Target: MMAIDAHFNHRCEVQRAETTQDDYNTDILTWKTHLTDVACRLVIKEERVQRTDDAERAVITTYALMVRAGTDIQHGDRIVNLVIDGVATTGGYRIDQIKPRRAASQRHITCTVEYFHDRS
Starting binder: SPMLDFGRRILSEEDWRGFQKLADMAAAVERQAAREGGMSPDLEDHYEDIRLVMRSMLPDEMARRRRAQ

Here is the predicted structure of the unmutated complex.
């Protein structure tokens, strides 16, 4: 049955952190590919205009990423190599909150995400 | 509605069909809310997701995403 996830026509890679220790027992975070070619949709959730004391305006943008039900993602995962309408994007998105949606006949997962400019 | 009129003019045939189906889903959520006597949190979340996807299909939203990246 066609549902909202019929519109999940963006594609991305999901990376998950692995923690190892160096020779000094210092944690080293290494990002490993966890999922490839994931059907998703990136949307702007909110844009807020924030005035400053000197009347300057700042635009703060928050994003949501939607994926199909059953996609194996978790808090702290990174979204990289996102392709929107066939166009590769730069940077990435860090998964914050994961909110499964249950109100429709076909379910999906909506995540709050935070943009980061350089994945290194 | 003004959003549907705009979408009809600017979207490709395929995107327009998808946009209309999303609008139909949003209307179905409204009908379900009426049957339940109000918009429950689960219905509200679903409704918002539908509208976010519809908005994301419009060229103005695409330009905003490119600027933010």
């Amino acid at each position: 049955m066609m549902a909202i996830d019929a519109h999940f026509n963006h594609r991305c890679e999901v990376q998950r952190a692995e923690t190892t220790q160096d020779d000094y027992n210092t944690d080293i975070l290494t990002w490993k590919t966890h999922l490839t070619d994931v059907a998703c949709r990136l949307v702007i959730k909110e844009e807020r205009v924030q005035r400053t004391d000197d009347a300057e305006r700042a635009v703060i943008t928050t994003y949501a990423l939607m994926v199909r039900a059953g996609t194996d993602i978790q808090h702290g995962d990174r979204i990289v190599n996102l392709v929107i309408d066939g166009v590769a994007t730069t940077g990435g998105y860090r998964i914050d909150q994961i909110k499964p949606r249950r109100a429709a006949s076909q379910r999906h997962i909506t995540c709050t995400v935070e943009y980061f400019h350089d994945r290194s | 509605s003004p959003m549907l009129d705009f979408g009809r003019r600017i979207l490709s045939e395929e995107d327009w069909r998808g946009f209309q189906k999303l609008a139909d889903m949003a209307a179905a959520v409204e009908r379900q809310a009426a049957r339940e006597g109000g918009m429950s949190p689960d219905l509200e979340d679903h409704y918002e997701d539908i509208r976010l996807v519809m908005r994301s299909m419009l060229p103005d939203e695409m330009a905003r995403r490119r600027r933010a990246q």

The target was a head-tail adaptor protein from Herpetosiphon, and the binder a small helical minibinder. Every structure and every verdict on binding below came from computation; nothing was measured in a laboratory.

The binder's second and third helices lay against the target. On helix 2, L22 touched the target's H7, and M25 its A3 and I4. On helix 3, D45 and D49 both formed salt bridges with the target's R101, and D49 also hydrogen-bonded to its H108 and T110. Further along, L52 and V53 covered a greasy patch that included the target's M66, while S56 hydrogen-bonded to its R41. The starting binder was the first incumbent, and each design was compared with the incumbent of its moment.

The first design combined M25->W, D49->K, I50->Y and R65->Q. M25 sat on helix 2, against the target's A3 and I4; the others sat on helix 3. D49 held the target's R101, H108 and T110, I50 grazed I4, and R65 brushed L42, I44 and I84. My guess is that this combination greatly weakened binding, so the incumbent stayed. The model settled on no reliable arrangement, so new contacts can't be read. A lysine in place of D49 would put positive charge near the target's R101, a likely problem, though four swaps came together.

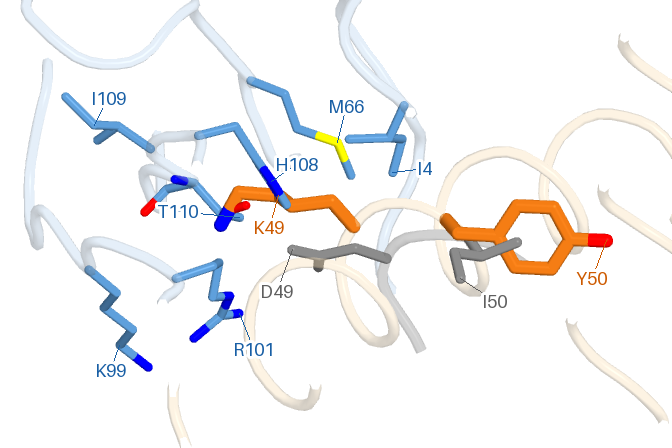
Close-up of D49->K and I50->Y laid onto the earlier pose, with the old side chains in gray, the new ones in orange and target residues including M66, R101, H108 and T110 in blue. Only one of the repeated predictions is pictured each time, with dashes for its possible hydrogen bonds; the description keeps to bonds found in a majority of the models.

Next came M57->F, E61->L, M62->F and R65->M, all on helix 3. M57 touched the target's H7, E61 hydrogen-bonded to the backbone of I44, M62 grazed I84 and D85, and R65 brushed L42, I44 and I84. The predicted outcome of the set was a loss of binding to the target, and the incumbent stayed. F57 moved onto R41, the other three new side chains held nothing, and S56 lost its backbone hydrogen bond to R41. Swapping two charged residues for greasy ones probably gave up polar contacts, but the swaps can't be separated.

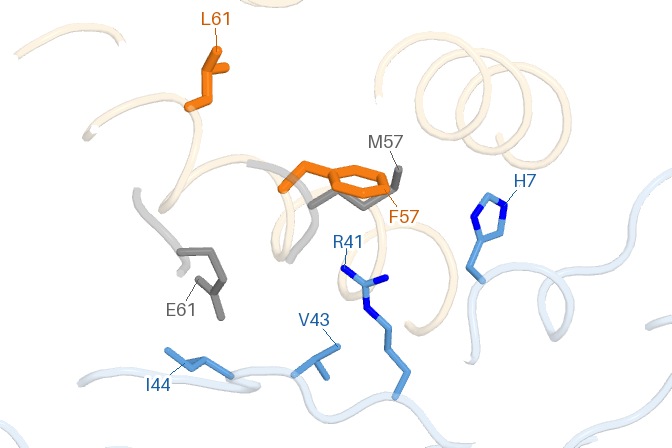
Close-up of M57->F and E61->L, with the target's H7, R41, V43 and I44.

Y47->L changed a helix 3 residue with no lasting hold on the target. Flagging Y47->L — probably indistinguishable from the incumbent, which stayed. L47 made no lasting contact either, which fits a position outside the interface.

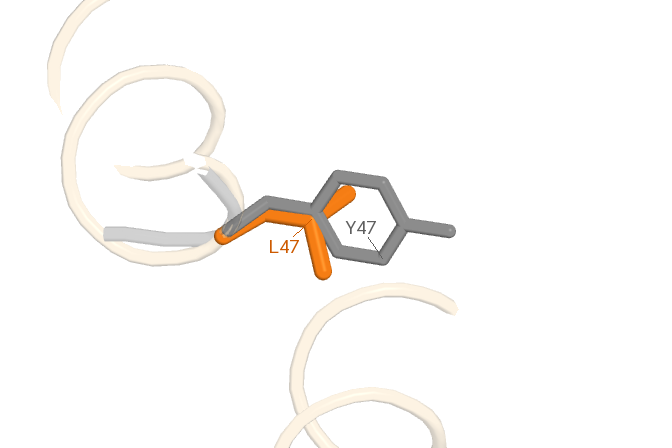
Close-up of Y47->L, with no target residue near enough to be drawn.

A68->G fell near the end of helix 3, where A68 lightly met the target's Y63 and Y115. My guess is that A68->G left binding unchanged, and it was not carried forward. Glycine, having no side chain, lost those slight touches, which probably contributed little.

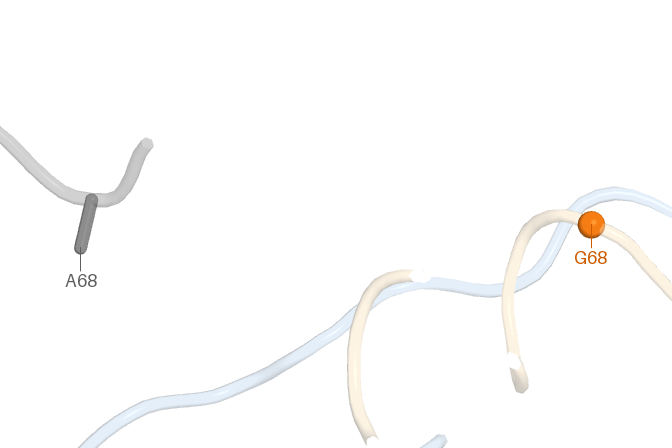
Close-up of A68->G, with the old binder laid onto the new pose and no target residue near enough to be drawn.

E61->A took a helix 3 position from the earlier set on its own. E61 reached the backbone of the target's I44 with a hydrogen bond and lay against that residue. The predicted outcome was no real change in binding to the target, so the incumbent stayed. A61 touched nothing, but salt bridges appeared nearby: D60 with the target's R41, and R64 and R67 with its D85. Those may have offset the lost contacts, which also included M25 with A3 and the S56 backbone hydrogen bond to R41.

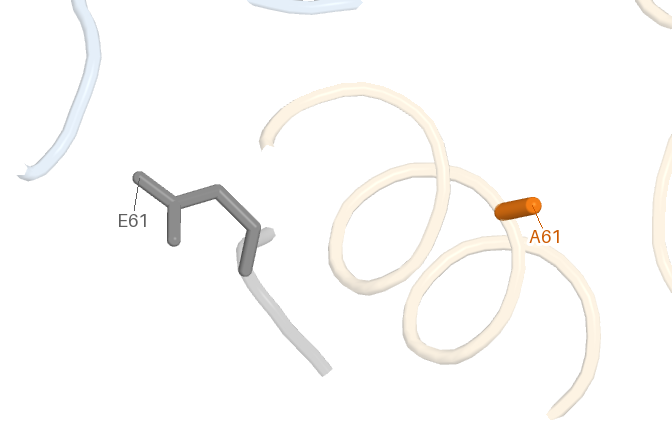
Close-up of E61->A, with the old binder laid onto the new pose and no target residue near enough to be drawn.

The following design joined L4->M, K21->R, H46->L and E61->A. L4, on helix 1, touched nothing on the target; K21, on helix 2, lay against M2; H46, on helix 3, met A103 and A104; and E61 had the I44 contacts just described. Flagging this combination — probably tighter than the incumbent, so all four swaps were carried forward. R21 kept M2, L46 met A103 and Q106, and D60 now bonded to both H10 and R41. A greasy leucine plausibly suits the alanine at 103, but the gain belongs to the set; E61->A alone had made no difference.

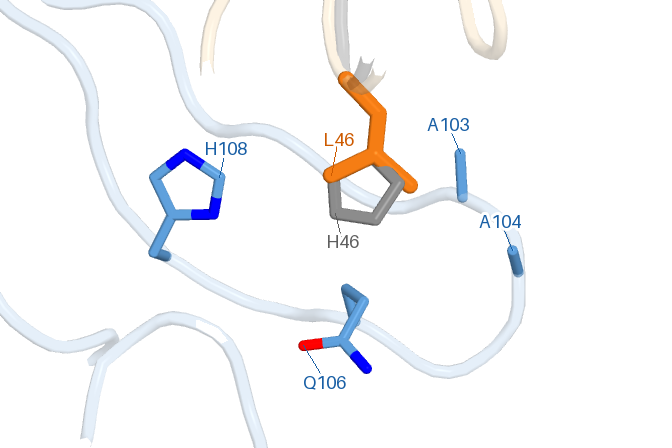
Close-up of H46->L, with the target's A103, A104, Q106 and H108.

On the new incumbent, D42->Q, D45->E, R55->K and M57->A were tried together on helix 3. D42 grazed the target's R102 and A103, D45 formed its salt bridge with R101, R55 brushed I44 and K45, and M57 lightly met H7 and R41. My guess is that this set weakened binding, and the incumbent stayed. E45 kept the salt bridge and Q42 its light touches, while K55 held nothing and A57 grazed only R41. D60 also lost its hydrogen bond to H10. The smaller alanine probably covered less of the target, though no single swap can be blamed.

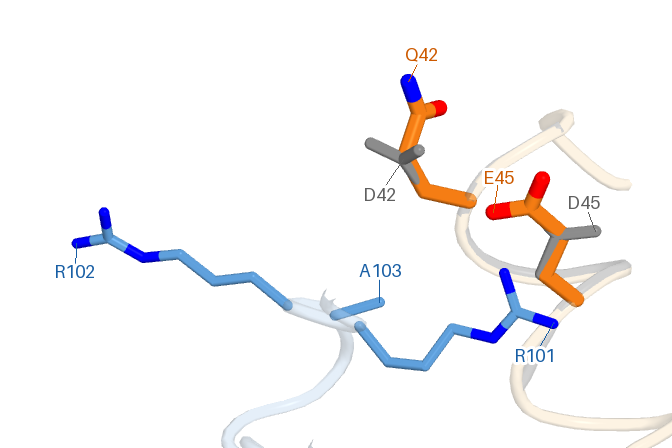
Close-up of D45->E and D42->Q, with the target's R101, R102 and A103.

M25->F returned to helix 2, where M25 now lay against the target's A3, I4 and Q106. The predicted outcome was no real change in binding to the target, and the swap was not kept. F25 held A3 and Q106 and met M1 instead of I4, while L22 picked up I4. One greasy side chain had replaced another, which probably explains the even trade.

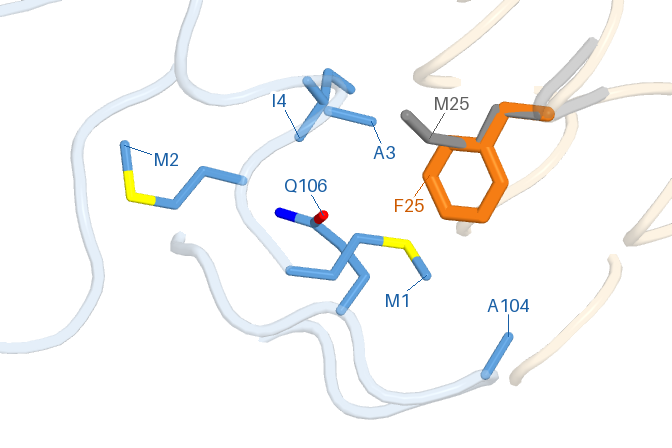
Close-up of M25->F, with target residues including M1, A3, I4 and Q106.

Then F19->L on helix 2 was joined with D42->Q, D49->E and R64->K on helix 3. F19 grazed the target's H7, D42 brushed R102 and A103, D49 held R101, H108 and T110, and R64 formed a salt bridge with D85. Flagging this set — probably far looser than the incumbent, which stayed. E49 kept its bonds to R101, H108 and T110 and added K99, but the binder shifted, K64 turned to E47, and L46 lost A103. The longer glutamate may have fitted less well than aspartate, yet the grouping leaves that open.

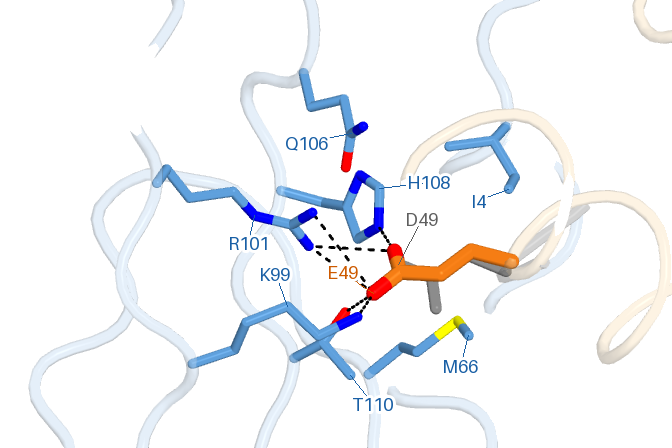
Close-up of D49->E, with target residues including M66, K99, R101, H108 and T110.

V53->F, S56->K, D60->T and R64->N all fell on helix 3. V53 covered the target's I4, H7 and M66; S56 hydrogen-bonded to R41 and lay on V43; D60 bonded to H10 and R41; R64 paired with D85. My guess is that this combination greatly weakened binding, and the incumbent stayed. The binder took up a different pose, with F53 over V43, K45, A64 and M66, K56 paired with E46, T60 against E47, and N64 touching nothing. Two charged partners, for R41 and D85, were removed at once, a plausible but unproven cause.

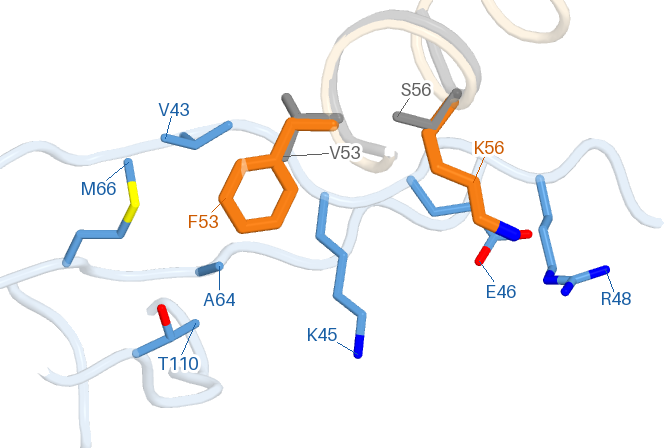
Close-up of V53->F and S56->K, with the old binder laid onto the new pose and target residues including V43, K45, E46 and M66.

E48->G altered a helix 3 residue that lightly touched the target's K45. The predicted outcome was no real change in binding to the target, and the incumbent stayed. G48 made no contact, so that passing touch probably carried little weight.

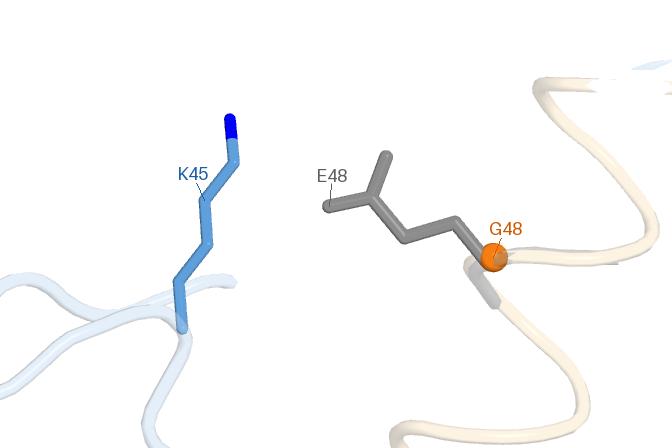
Close-up of E48->G, with the target's K45.

D49->Q tested position 49 on its own. D49 formed a salt bridge with the target's R101, hydrogen-bonded to H108 and T110, and lay against M66. Flagging D49->Q — probably far looser than the incumbent, which stayed. Q49 held none of those residues, the binder shifted, and M25 lost A3 and I4. Glutamine is polar but uncharged, so losing the negative charge opposite R101 is the likely reason.

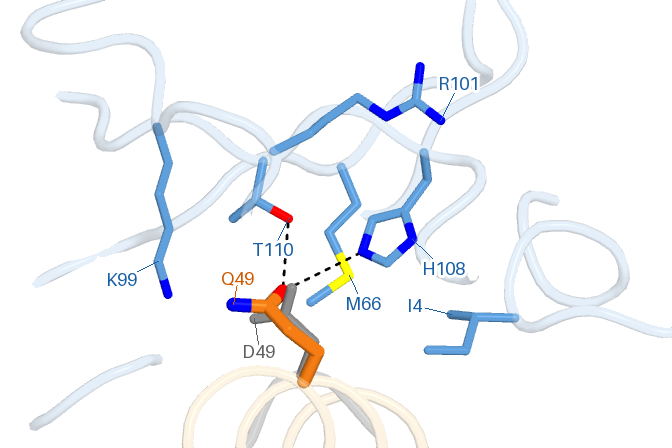
Close-up of D49->Q, with target residues including M66, K99, R101, H108 and T110.

L22->V on helix 2 was combined with D45->W, L52->I and R67->I on helix 3. L22 touched the target's H7, D45 paired with R101, L52 covered V43, K45 and M66, and R67 paired with D85 and lay on V87. My guess is that the set weakened binding, and the incumbent stayed. V22 kept H7, W45 stayed on R101 without a salt bridge, I52 lost K45, and I67 touched nothing as the pose shifted. Two salt bridges went with the charged side chains, which probably hurt, though the four swaps can't be untangled.

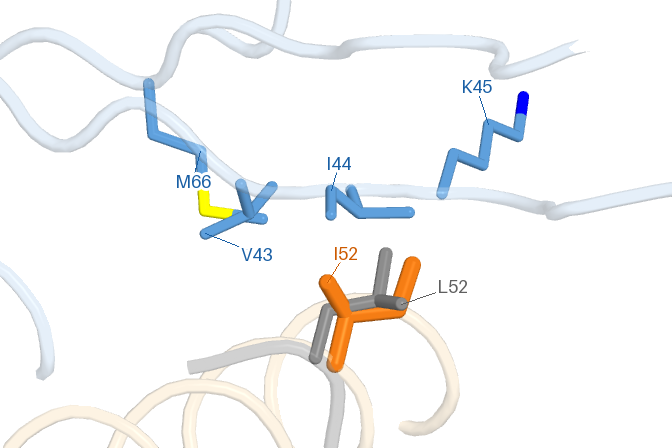
Close-up of L52->I, with the target's V43, I44, K45 and M66.

E44->R reversed a charge on helix 3 at a residue with no lasting target contact. The predicted outcome was no real change in binding to the target, and the swap was not adopted. R44 found no partner either, consistent with a position facing away from the interface.

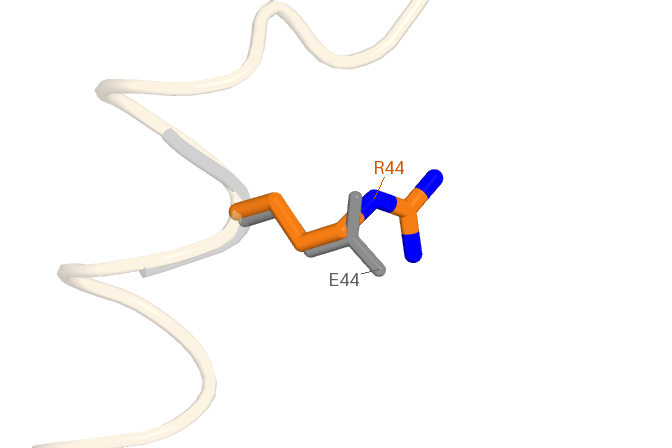
Close-up of E44->R, with no target residue near enough to be drawn.

E30->R made the same reversal on helix 2, again where the old residue held nothing on the target. Flagging E30->R — probably indistinguishable from the incumbent, which stayed. R30 likewise made no lasting contact, so the new charge probably had nothing to act on.

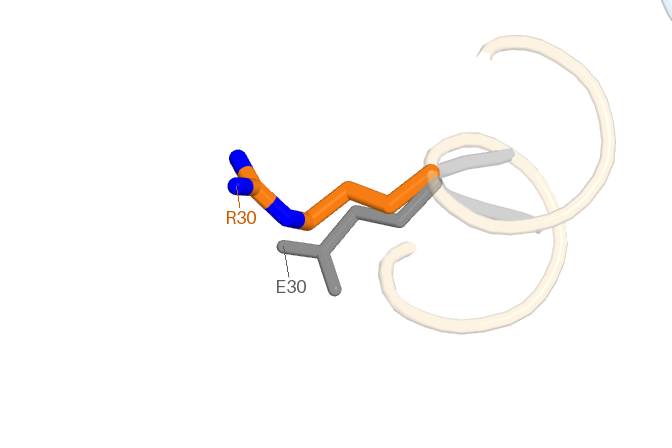
Close-up of E30->R, with no target residue near enough to be drawn.

S56->I isolated a helix 3 position whose serine hydrogen-bonded to the target's R41 and lay against V43. My guess is that S56->I weakened binding, and the incumbent stayed. I56 only skimmed R41, L42 and V43, and D60 lost its hydrogen bond to H10. Isoleucine can't hydrogen-bond through its side chain, which probably cost the hold on R41.

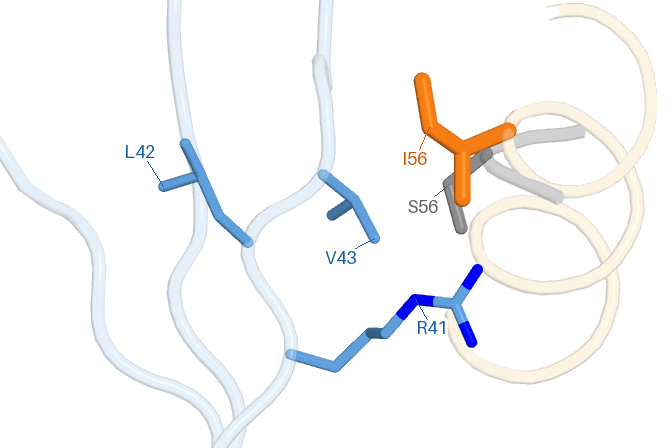
Close-up of S56->I, with the target's R41, L42 and V43.

P59->N changed a helix 3 proline that made no lasting target contact. The predicted outcome was a gain in binding to the target, and N59 was carried forward. N59 itself just grazed I44, but S56 gained hydrogen bonds, from its backbone to R41 and from its side chain to the backbone of L42. D60 also came near the target's D85, a like charge. The new S56 bonds may account for the gain, since N59's own contact was slight.

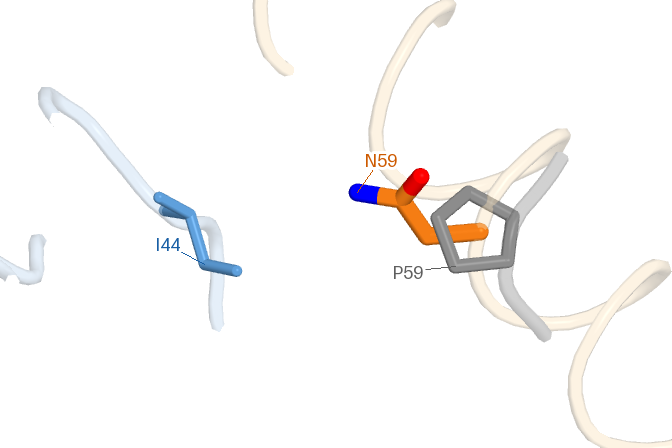
Close-up of P59->N, with the target's I44.

D45->E, D49->W, I50->F and D60->T were then tried together on helix 3. D45 paired with the target's R101; D49 held R101, H108 and T110; I50 grazed I4; and D60 bonded to H10 and R41, with D85 close by. Flagging this combination — probably far looser than the incumbent, which stayed. The binder shifted: E45 grazed R119, W49 landed among W31, R78, R94 and F116, F50 met A17, and T60 met Q97. Losing the negative charges at 49 and 60 probably mattered, but their shares are unknown.

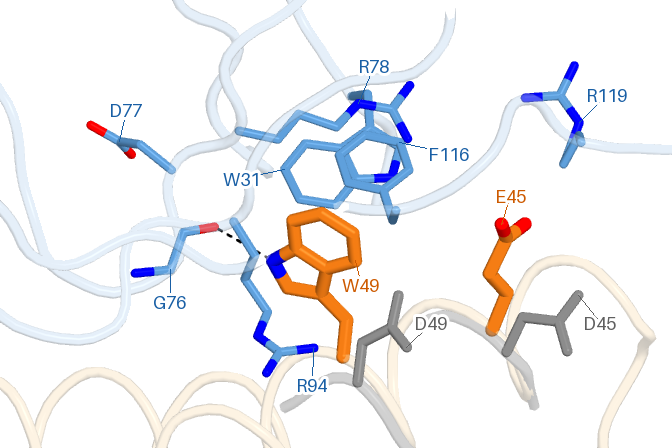
Close-up of D49->W and D45->E, with the old binder laid onto the new pose and target residues including W31, R78, R94, F116 and R119.

M25->K put a charged side chain on helix 2, where M25 lay against the target's A3, I4 and Q106. My guess is that M25->K left binding unchanged, and the incumbent stayed. K25 merely skimmed Q106, so the methionine's contacts were probably not essential.

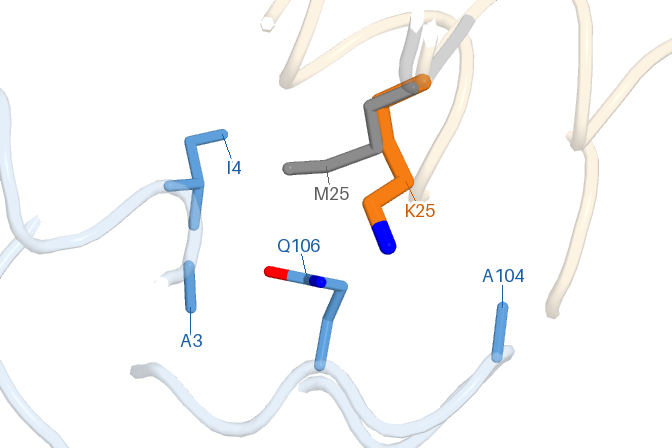
Close-up of M25->K, with the target's A3, I4, A104 and Q106.

The overall best was therefore the design carrying L4->M, K21->R, H46->L, E61->A and P59->N, predicted to bind far better than the starting binder.

Final binder: SPMMDFGRRILSEEDWRGFQRLADMAAAVERQAAREGGMSPDLEDLYEDIRLVMRSMLNDAMARRRRAQ

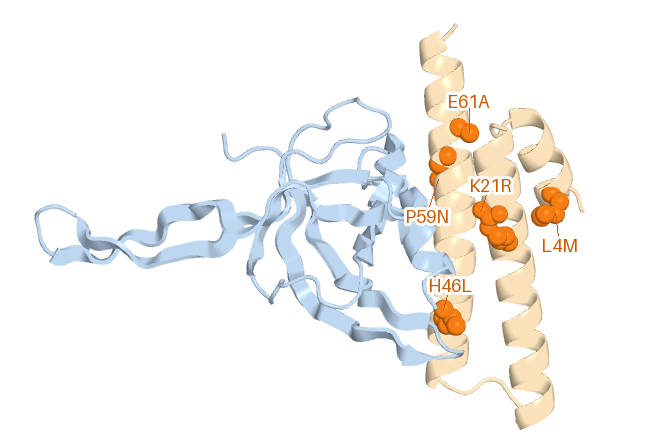
The whole final complex, with the target in pale blue, the binder in pale orange and the side chains that differ from the start as orange spheres.

Taken together, the predictions favor a binder whose third helix carries matched charges beside a greasy strip. Position 49 was the clearest case: aspartate met the target's R101, H108 and T110, and glutamine alone was predicted to cost a great deal. Lysine, glutamate and tryptophan there also sat in heavily losing designs, but always with other swaps, so even the case against glutamate stays open.

Position 56 favored a small side chain able to hydrogen-bond near the target's R41 and L42. Isoleucine alone was predicted to weaken binding, and lysine appeared in a losing group. Asparagine at 59 was a predicted gain on its own, despite touching little.

Other preferences are softer. Aspartate at 45 and 60 faced the target's R101 and R41, and arginine at 64 and 67 faced its D85; designs changing these lost, but never through one of those swaps alone. The same doubt covers L52 and V53, which suit the greasy surface around the target's V43 and M66, and leucine at 46, which arrived in a winning group.

Some positions look free. Phenylalanine or lysine at 25 changed little, as did alanine at 61 and the single swaps tried at 30, 44, 47, 48 and 68. What the predictions advise against is removing the negative charge at 49 or putting a greasy side chain at 56, and they give reason for caution about changing several contact residues at once.